Editing a minibinder against an ArsR family regulator

The target is an ArsR family transcriptional regulator from Desulfovibrionaceae.

Target sequence: MNKRYEKFELENLRSCVLQTLEETPSGTMNESLLDSIAHGAYGFDSNRKRMVQTLRWLDEKALVKLDAPNESCIVATITAFGSRVAKGVEVCPGVKRPERKA

Starting binder sequence: SAEEFERLLRKMIEIINRAITSPQAKKSDSEPSEEEKKIIRRAKSLLVLLFLILRAFRAARRAQ

In silico complex, binder last:
């Protein structure tokens, strides 16, 4: 019913994923771990289905590259474009801009 | 230095992430043992804590 509310939450989650990958030196992390970090460090409810959908959206926008070595594991690697968006150097509609002073 | 501390945190994140993520992608057909599951759970908890610390540290630097 509140689609604007859900849209805001998805935009935050997309930013959360990109920032998490950017802070990871390899830029690579699986979906289970991304969901754990989003929950434990960022306060999202744990929701693996939503995380998978979020990763597919990010892949479609060329912000990450997905690899699925098996049915129960999705591995995301941030791209150069994703890194720039995570840093706030570039803007991607649908991704909340990273926080800055002020 | 603040930059050295962040670099250490990111290095620790990489070590733990690699330990959790990469070995299962190889050719092994084995399911993880109960001991391995416990180690993975603990490693995930530590990684979450490291991200909390990193976020707090960066917030403090921006407030300066």
């Amino acid at each position: 019913m509140n689609k604007r509310y859900e849209k805001f939450e998805l935009e935050n989650l997309r930013s959360c994923v990109l920032q998490t990958l950017e802070e990871t030196p390899s830029g690579t992390m699986n979906e289970s771990l991304l969901d754990s970090i989003a929950h434990g460090a960022y306060g999202f409810d744990s929701n693996r289905k939503r995380m998978v959908q979020t990763l597919r959206w990010l892949d479609e926008k060329a912000l990450v590259k997905l690899d699925a070595p098996n049915e129960s594991c999705i591995v995301a690697t941030i791209t150069a474009f994703g890194s720039r968006v995570a840093k706030g150097v570039e803007v991607c509609p649908g991704v909340k801009r990273p926080e800055r002073k002020a | 230095s603040a930059e050295e501390f962040e670099r250490l945190l990111r290095k620790m994140i990489e070590i733990i992430n690699r330990a959790i993520t990469s070995p299962q992608a190889k050719k092994s057909d084995s399911e993880p043992s109960e001991e391995e599951k416990k180690i993975i759970r603990r490693a995930k908890s530590l990684l979450v804590l490291l991200f909390l610390i990193l976020r707090a540290f960066r917030a403090a630097r921006r407030a300066q």

All structures and effects of edits are inferred from computational prediction, not measured.

1. The first mutant changes binder threonine 21 to valine, phenylalanine 51 to methionine and arginine 62 to leucine. It is predicted to impair binding, so the starting sequence remains the working design. Phe51 originally lies against the target's Thr20, Glu23, Met29 and Ile37. A flexible methionine may fill that patch less well than a ring, but the mutant cannot be placed reliably and the other edits may contribute.

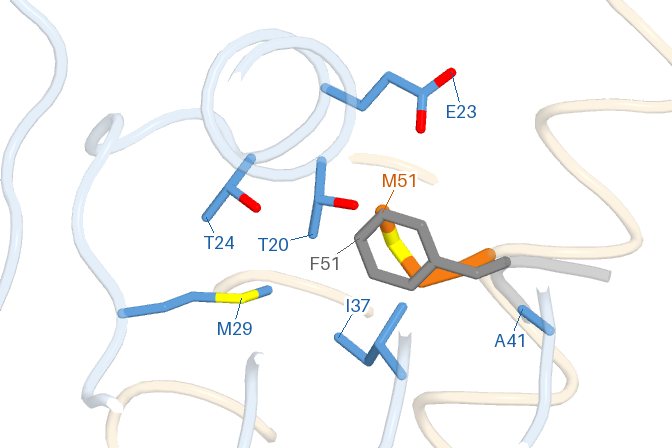
Phenylalanine 51 to methionine, with the old side chain gray, the new one orange and target residues, including Thr20, Met29 and Ile37, blue. Each close-up shows one of several predicted models, with close polar atoms joined by dashes; the text goes by what most predictions agree on, which may be fewer bonds.

2. Changing isoleucine 39 to glutamine and arginine 58 to histidine is predicted to be advantageous, and both edits enter the working design. Arg58 forms a salt bridge with target Glu23, which histidine only grazes, while position 39 makes no lasting target contact in either form. These contacts do not explain the gain.

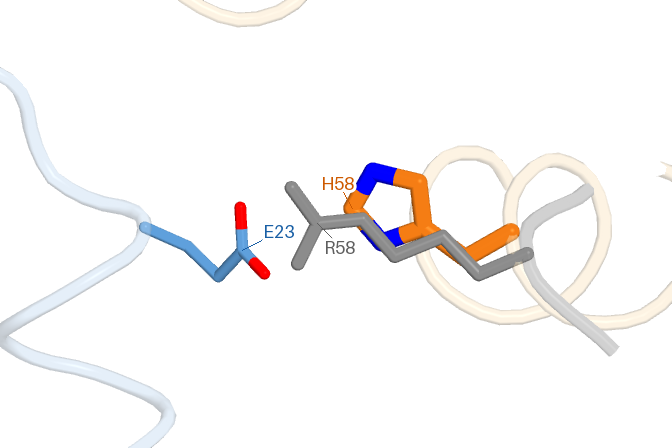
Arginine 58 to histidine, beside target Glu23.

3. With isoleucine 13 to leucine, leucine 52 to valine and arginine 55 to tyrosine, predicted binding is much weaker. In the working design, Ile13 rests on target Thr24 and Leu52 on target Ala41, while Arg55 hydrogen-bonds to that alanine's backbone and lies against target Tyr42. The mutant has no dependable placement, but a rigid tyrosine may be unable to reproduce arginine's bond.

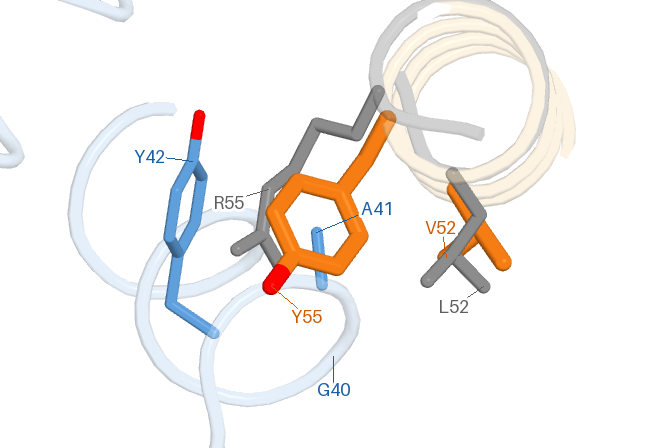
Arginine 55 to tyrosine and leucine 52 to valine, near target Gly40, Ala41 and Tyr42.

4. A mutant carrying glutamate 14 to glutamine and histidine 58 to asparagine comes out behind in the prediction. Glu14 hydrogen-bonds to both the backbone and side chain of target Ser26, whereas Gln14 keeps only the packing against target Pro25. A carboxylate may be the better acceptor for this loop. However, binder Arg10 also leaves that proline, and Asn58 loses the light contact with target Glu23.

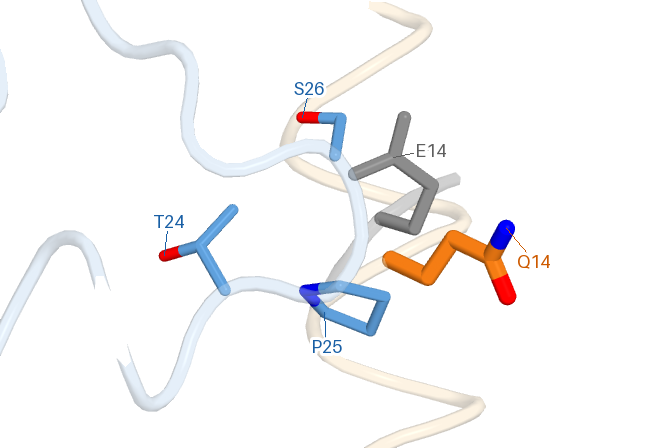
Glutamate 14 to glutamine, beside target Thr24, Pro25 and Ser26.

5. Combining isoleucine 13 to valine with glutamate 14 to threonine is predicted to be severely damaging. The original pair covers the target loop from Thr24 to Ser26. Both replacements are shorter and may fail to reach it, although no trustworthy structure is available to show this.

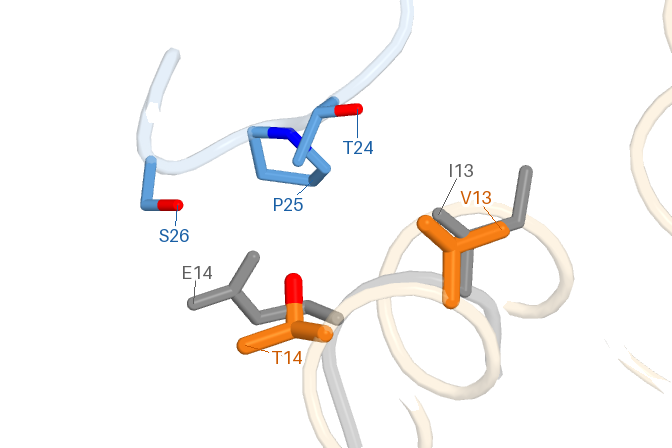
Glutamate 14 to threonine and isoleucine 13 to valine, along target Thr24 to Ser26.

6. Changing isoleucine 13 to methionine and arginine 55 to leucine is predicted to destabilize the complex greatly. The new contacts are uncertain. Leucine's side chain cannot donate the hydrogen bond that Arg55 gives to the backbone of target Ala41, which may account for part of the loss.

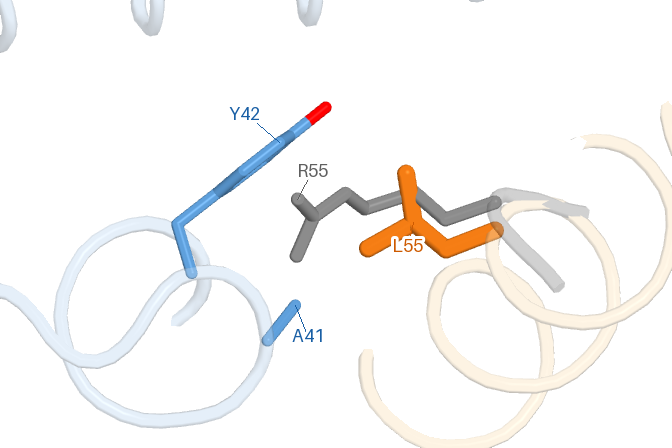
Arginine 55 to leucine, beside target Ala41 and Tyr42.

7. Predicted binding is weaker after changing arginine 10 to methionine and arginine 55 to glutamate. Met10 preserves the packing against target Glu23 and Pro25 but gives up the salt bridge to Glu23. Glu55 hydrogen-bonds to target Tyr42 in place of Ala41 and brings a negative charge near the same glutamate. Both edits plausibly worsen the charge match, and binder Ile13 also loses its packing on target Thr24.

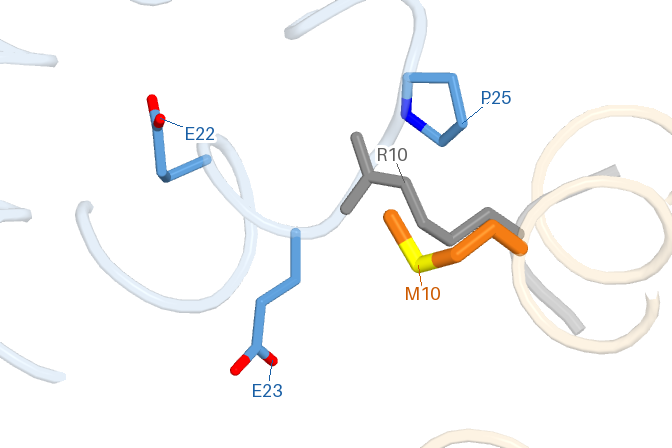
Arginine 10 to methionine, near target Glu22, Glu23 and Pro25.

8. The pairing of glutamate 14 to glutamine with valine 48 to alanine comes out far behind in the prediction. Val48 normally sits against Ser36, Ile37 and Gly40 on a target helix. Glycine leaves room for a partner's side chain, and alanine may be too small to fill it. The mutant's placement is unresolved, and Gln14 may share the blame.

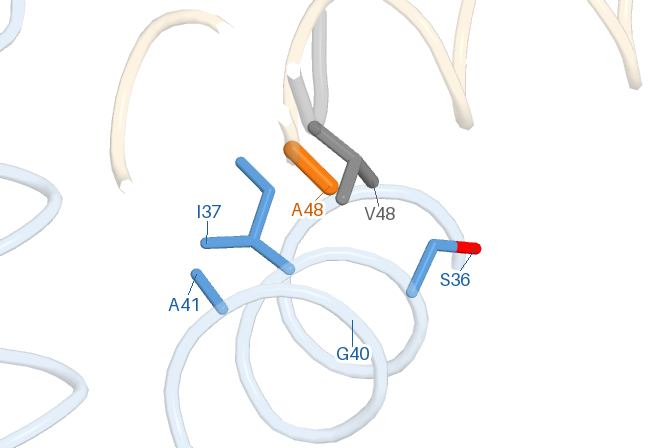
Valine 48 to alanine, against target Ser36, Ile37, Gly40 and Ala41.

9. Together, arginine 10 to asparagine, isoleucine 13 to valine and leucine 47 to glutamine are predicted to impair binding sharply. No reliable complex emerges. Possible causes include the loss of Arg10's charge beside target Glu23 and the arrival of a polar amide where Leu47 meets the target's hydrophobic Leu33 and Ile37.

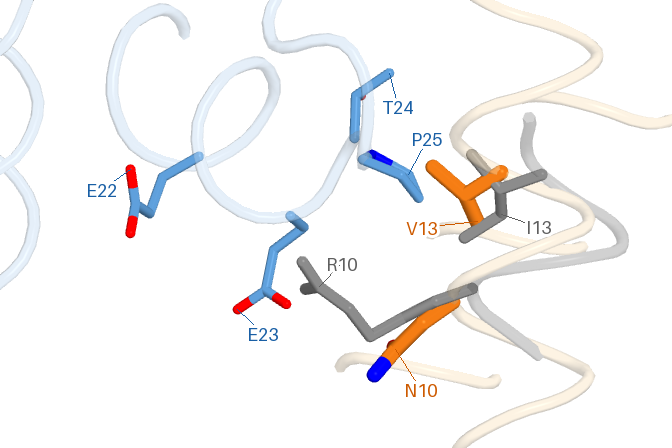
Arginine 10 to asparagine and isoleucine 13 to valine, overlaid on the earlier design's pose near target Glu22 to Pro25.

10. Changing arginine 10 to phenylalanine and valine 48 to alanine is predicted to be highly damaging. A phenyl ring cannot form a salt bridge with target Glu23, and alanine offers less surface to the target helix around Gly40. With the mutant's position uncertain, either loss could be responsible.

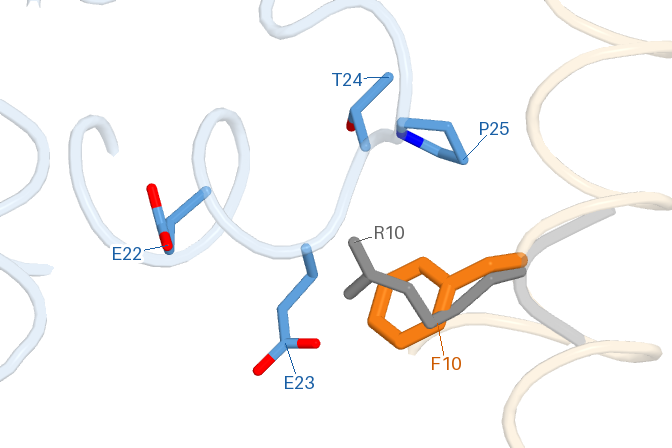
Arginine 10 to phenylalanine, overlaid on the earlier design's pose near target Glu22 to Pro25.

11. Leucine 54 to alanine, together with arginine 55 to leucine, makes predicted binding much weaker. The working design rests Leu54 on target Glu23 and bonds Arg55 to target Ala41. The edits probably strip packing and a hydrogen bond from one helical turn, though the prediction settles on no clear arrangement.

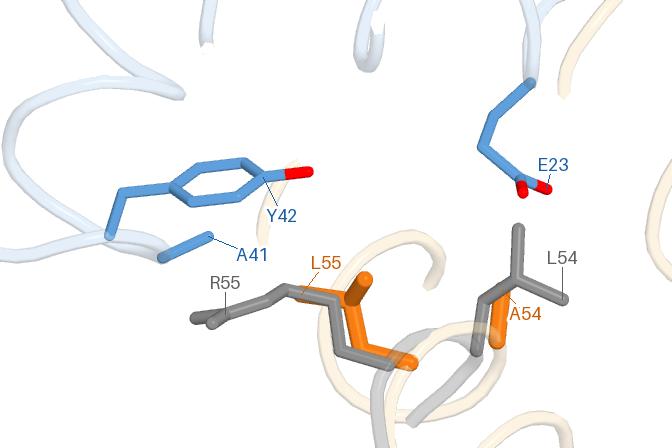
Arginine 55 to leucine and leucine 54 to alanine, near target Glu23, Ala41 and Tyr42.

12. A mutant with lysine 44 to glutamine and leucine 47 to lysine is predicted to destabilize the complex severely. Lys44 ordinarily hydrogen-bonds to target Ser32 and joins Leu47 in covering target Leu33. The new contacts cannot be assigned, but burying a charge at position 47 would probably be costly.

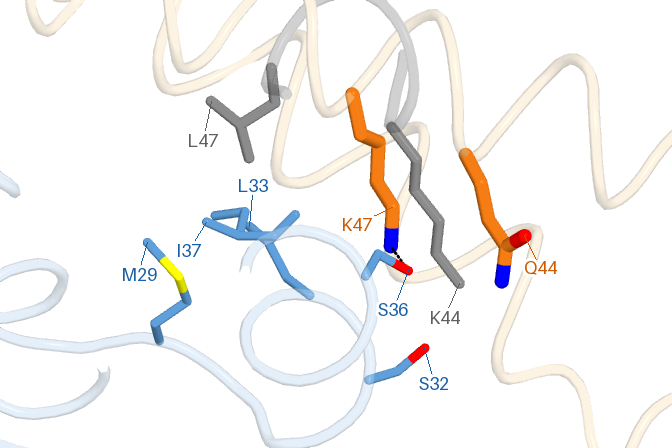
Leucine 47 to lysine and lysine 44 to glutamine, near target Ser32, Leu33 and Ile37.

13. Changing valine 48 to glutamate and leucine 52 to alanine is predicted to be damaging. Glu48 gains a hydrogen bond to target Ser36 but loses valine's contact with target Ile37, and Ala52 scarcely reaches target Ala41. The new bond apparently does not repay the lost nonpolar packing.

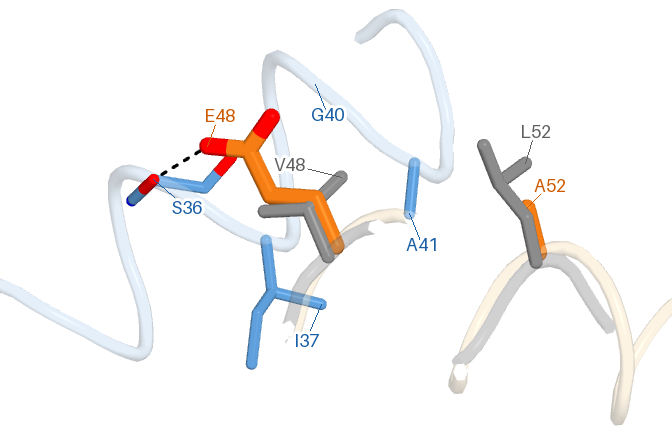
Valine 48 to glutamate and leucine 52 to alanine, against target Ser36, Ile37, Gly40 and Ala41.

14. With arginine 10 to phenylalanine and leucine 54 to isoleucine, the mutant comes out far behind in the prediction. Both original residues touch target Glu23. Removing the charge of one and altering the branching of the other may loosen that site, but the modelled geometry is too uncertain to tell.

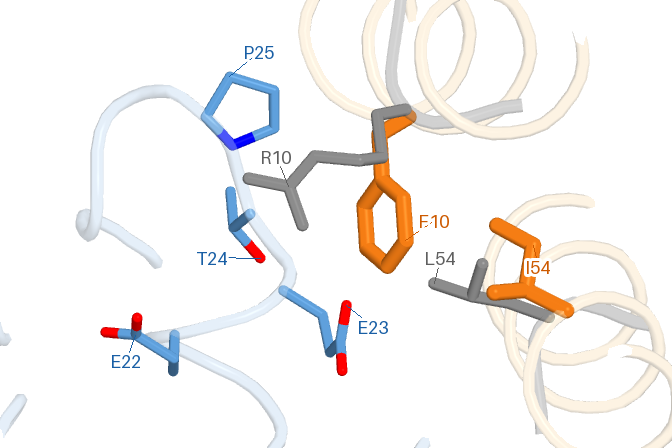
Arginine 10 to phenylalanine and leucine 54 to isoleucine, overlaid on the earlier design's pose near target Glu22 to Pro25.

15. Changing isoleucine 20 to valine, glutamine 24 to methionine and aspartate 29 to alanine is predicted to improve binding, and all three edits join the working design. Val20 stays against target Leu33, and position 29 still has no regular partner. Unlike glutamine, Met24 lies against target Asn30 and makes a backbone hydrogen bond to target Asn70. Binder Ala25 and Lys26 also engage target Pro69 and Asn70, respectively. This wider interface may outweigh the packing lost between binder Ile13 and target Thr24.

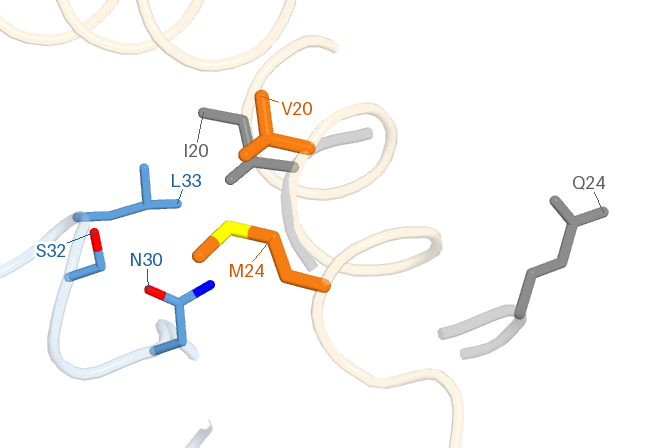
Glutamine 24 to methionine and isoleucine 20 to valine, near target Asn30, Ser32 and Leu33, with the old binder overlaid on the new pose.

16. Predicted binding is far weaker with lysine 27 to arginine, phenylalanine 51 to histidine and leucine 54 to phenylalanine. Where Phe51 touches target Thr20, Met29 and Ile37, the smaller, more polar histidine retains only Ile37. Phe54 still meets target Glu23, but binder Arg10 loses its salt bridge there. Backbone bonding to target Asn70 shifts from binder Lys26 to Ala25 and Arg27, apparently without offsetting these losses.

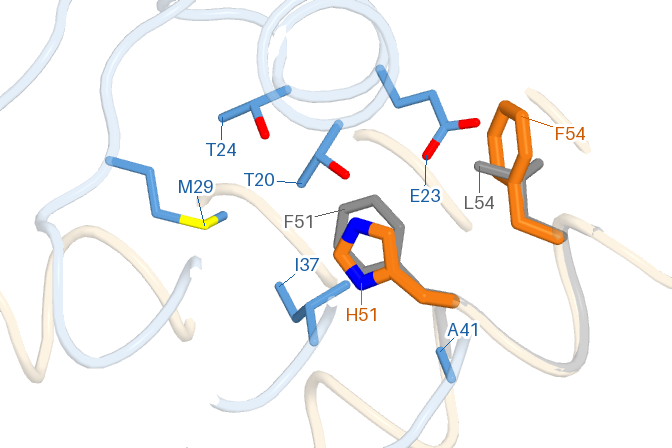
Phenylalanine 51 to histidine and leucine 54 to phenylalanine, near target Thr20, Glu23, Met29 and Ile37.

17. The combination of isoleucine 13 to methionine, arginine 41 to glutamate and histidine 58 to arginine is predicted to impair binding greatly. Arg58 recovers its salt bridge with target Glu23, while neither Met13 nor Glu41 holds a target contact. Binder Glu14 loses part of its grip on target Ser26, and binder Phe51 exchanges target Met29 for Glu23 and Tyr42. These shifts do not clearly explain so large a loss.

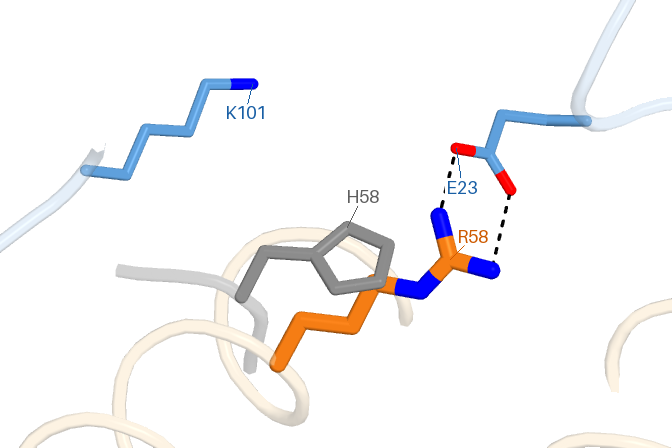
Histidine 58 to arginine, near target Glu23 and Lys101.

18. Changing glutamate 6 to arginine and serine 22 to lysine is predicted to stabilize the complex, and this mutant becomes the working design. Glu6 places a like charge near target Glu23, whereas Arg6 forms a salt bridge with it. This reversal is the likeliest explanation, although Lys22, which like serine makes no stable target contact, could act indirectly. Binder Phe51 also trades target Met29 for Tyr42, and binder Val48 leaves target Ile37.

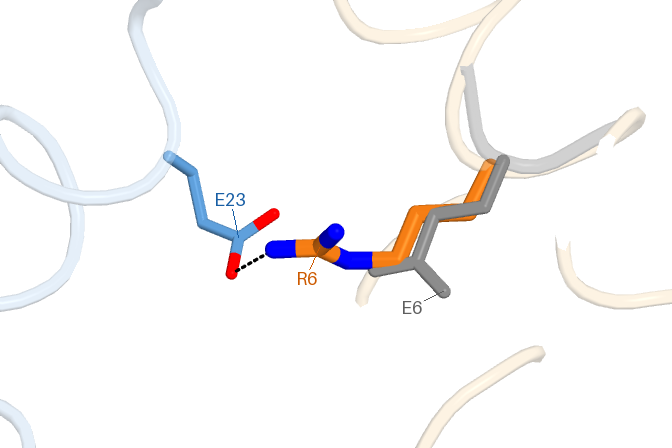
Glutamate 6 to arginine, beside target Glu23.

The best design overall carries the edits of mutants 2, 15 and 18, and comes out far ahead of the start in the prediction, with a confidently modelled interface.

Final binder sequence: SAEEFRRLLRKMIEIINRAVTKPMAKKSASEPSEEEKKQIRRAKSLLVLLFLILRAFHAARRAQ

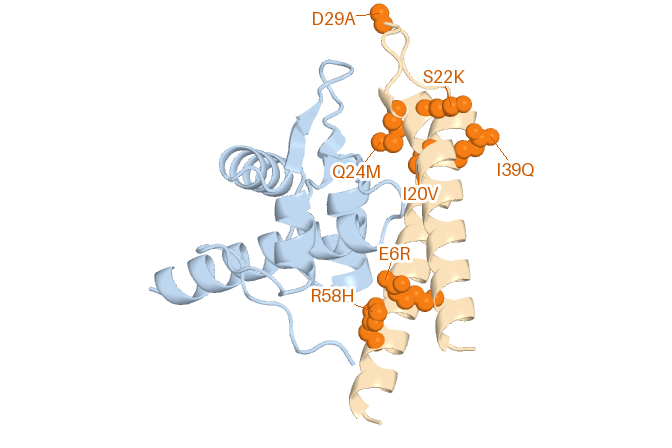
The final complex, with the target pale blue, the binder pale orange and side chains that differ from the start as orange spheres.

The predictions favor a nonpolar core of binder Val20, Leu47, Val48, Phe51 and Leu52 against the target surface from Leu33 to Tyr42, extended by binder residues 24 to 26 toward target Asn30, Pro69 and Asn70. Around target Glu23, they favor arginines at binder positions 6 and 10 with Leu54 alongside, while a salt bridge from position 58 appears dispensable. Hydrogen bonds border the core, from binder Glu14 to target Ser26, Asn17 to target Thr28, Lys44 to target Ser32 and Arg55 to target Ala41.

The predictions disfavor smaller or polar side chains at binder positions 47, 48, 51 and 52, negative charge near target Glu23, and replacement of binder Arg10, Ile13, Glu14 or Arg55. Because every mutant combines edits, each preference for a single position remains an inference.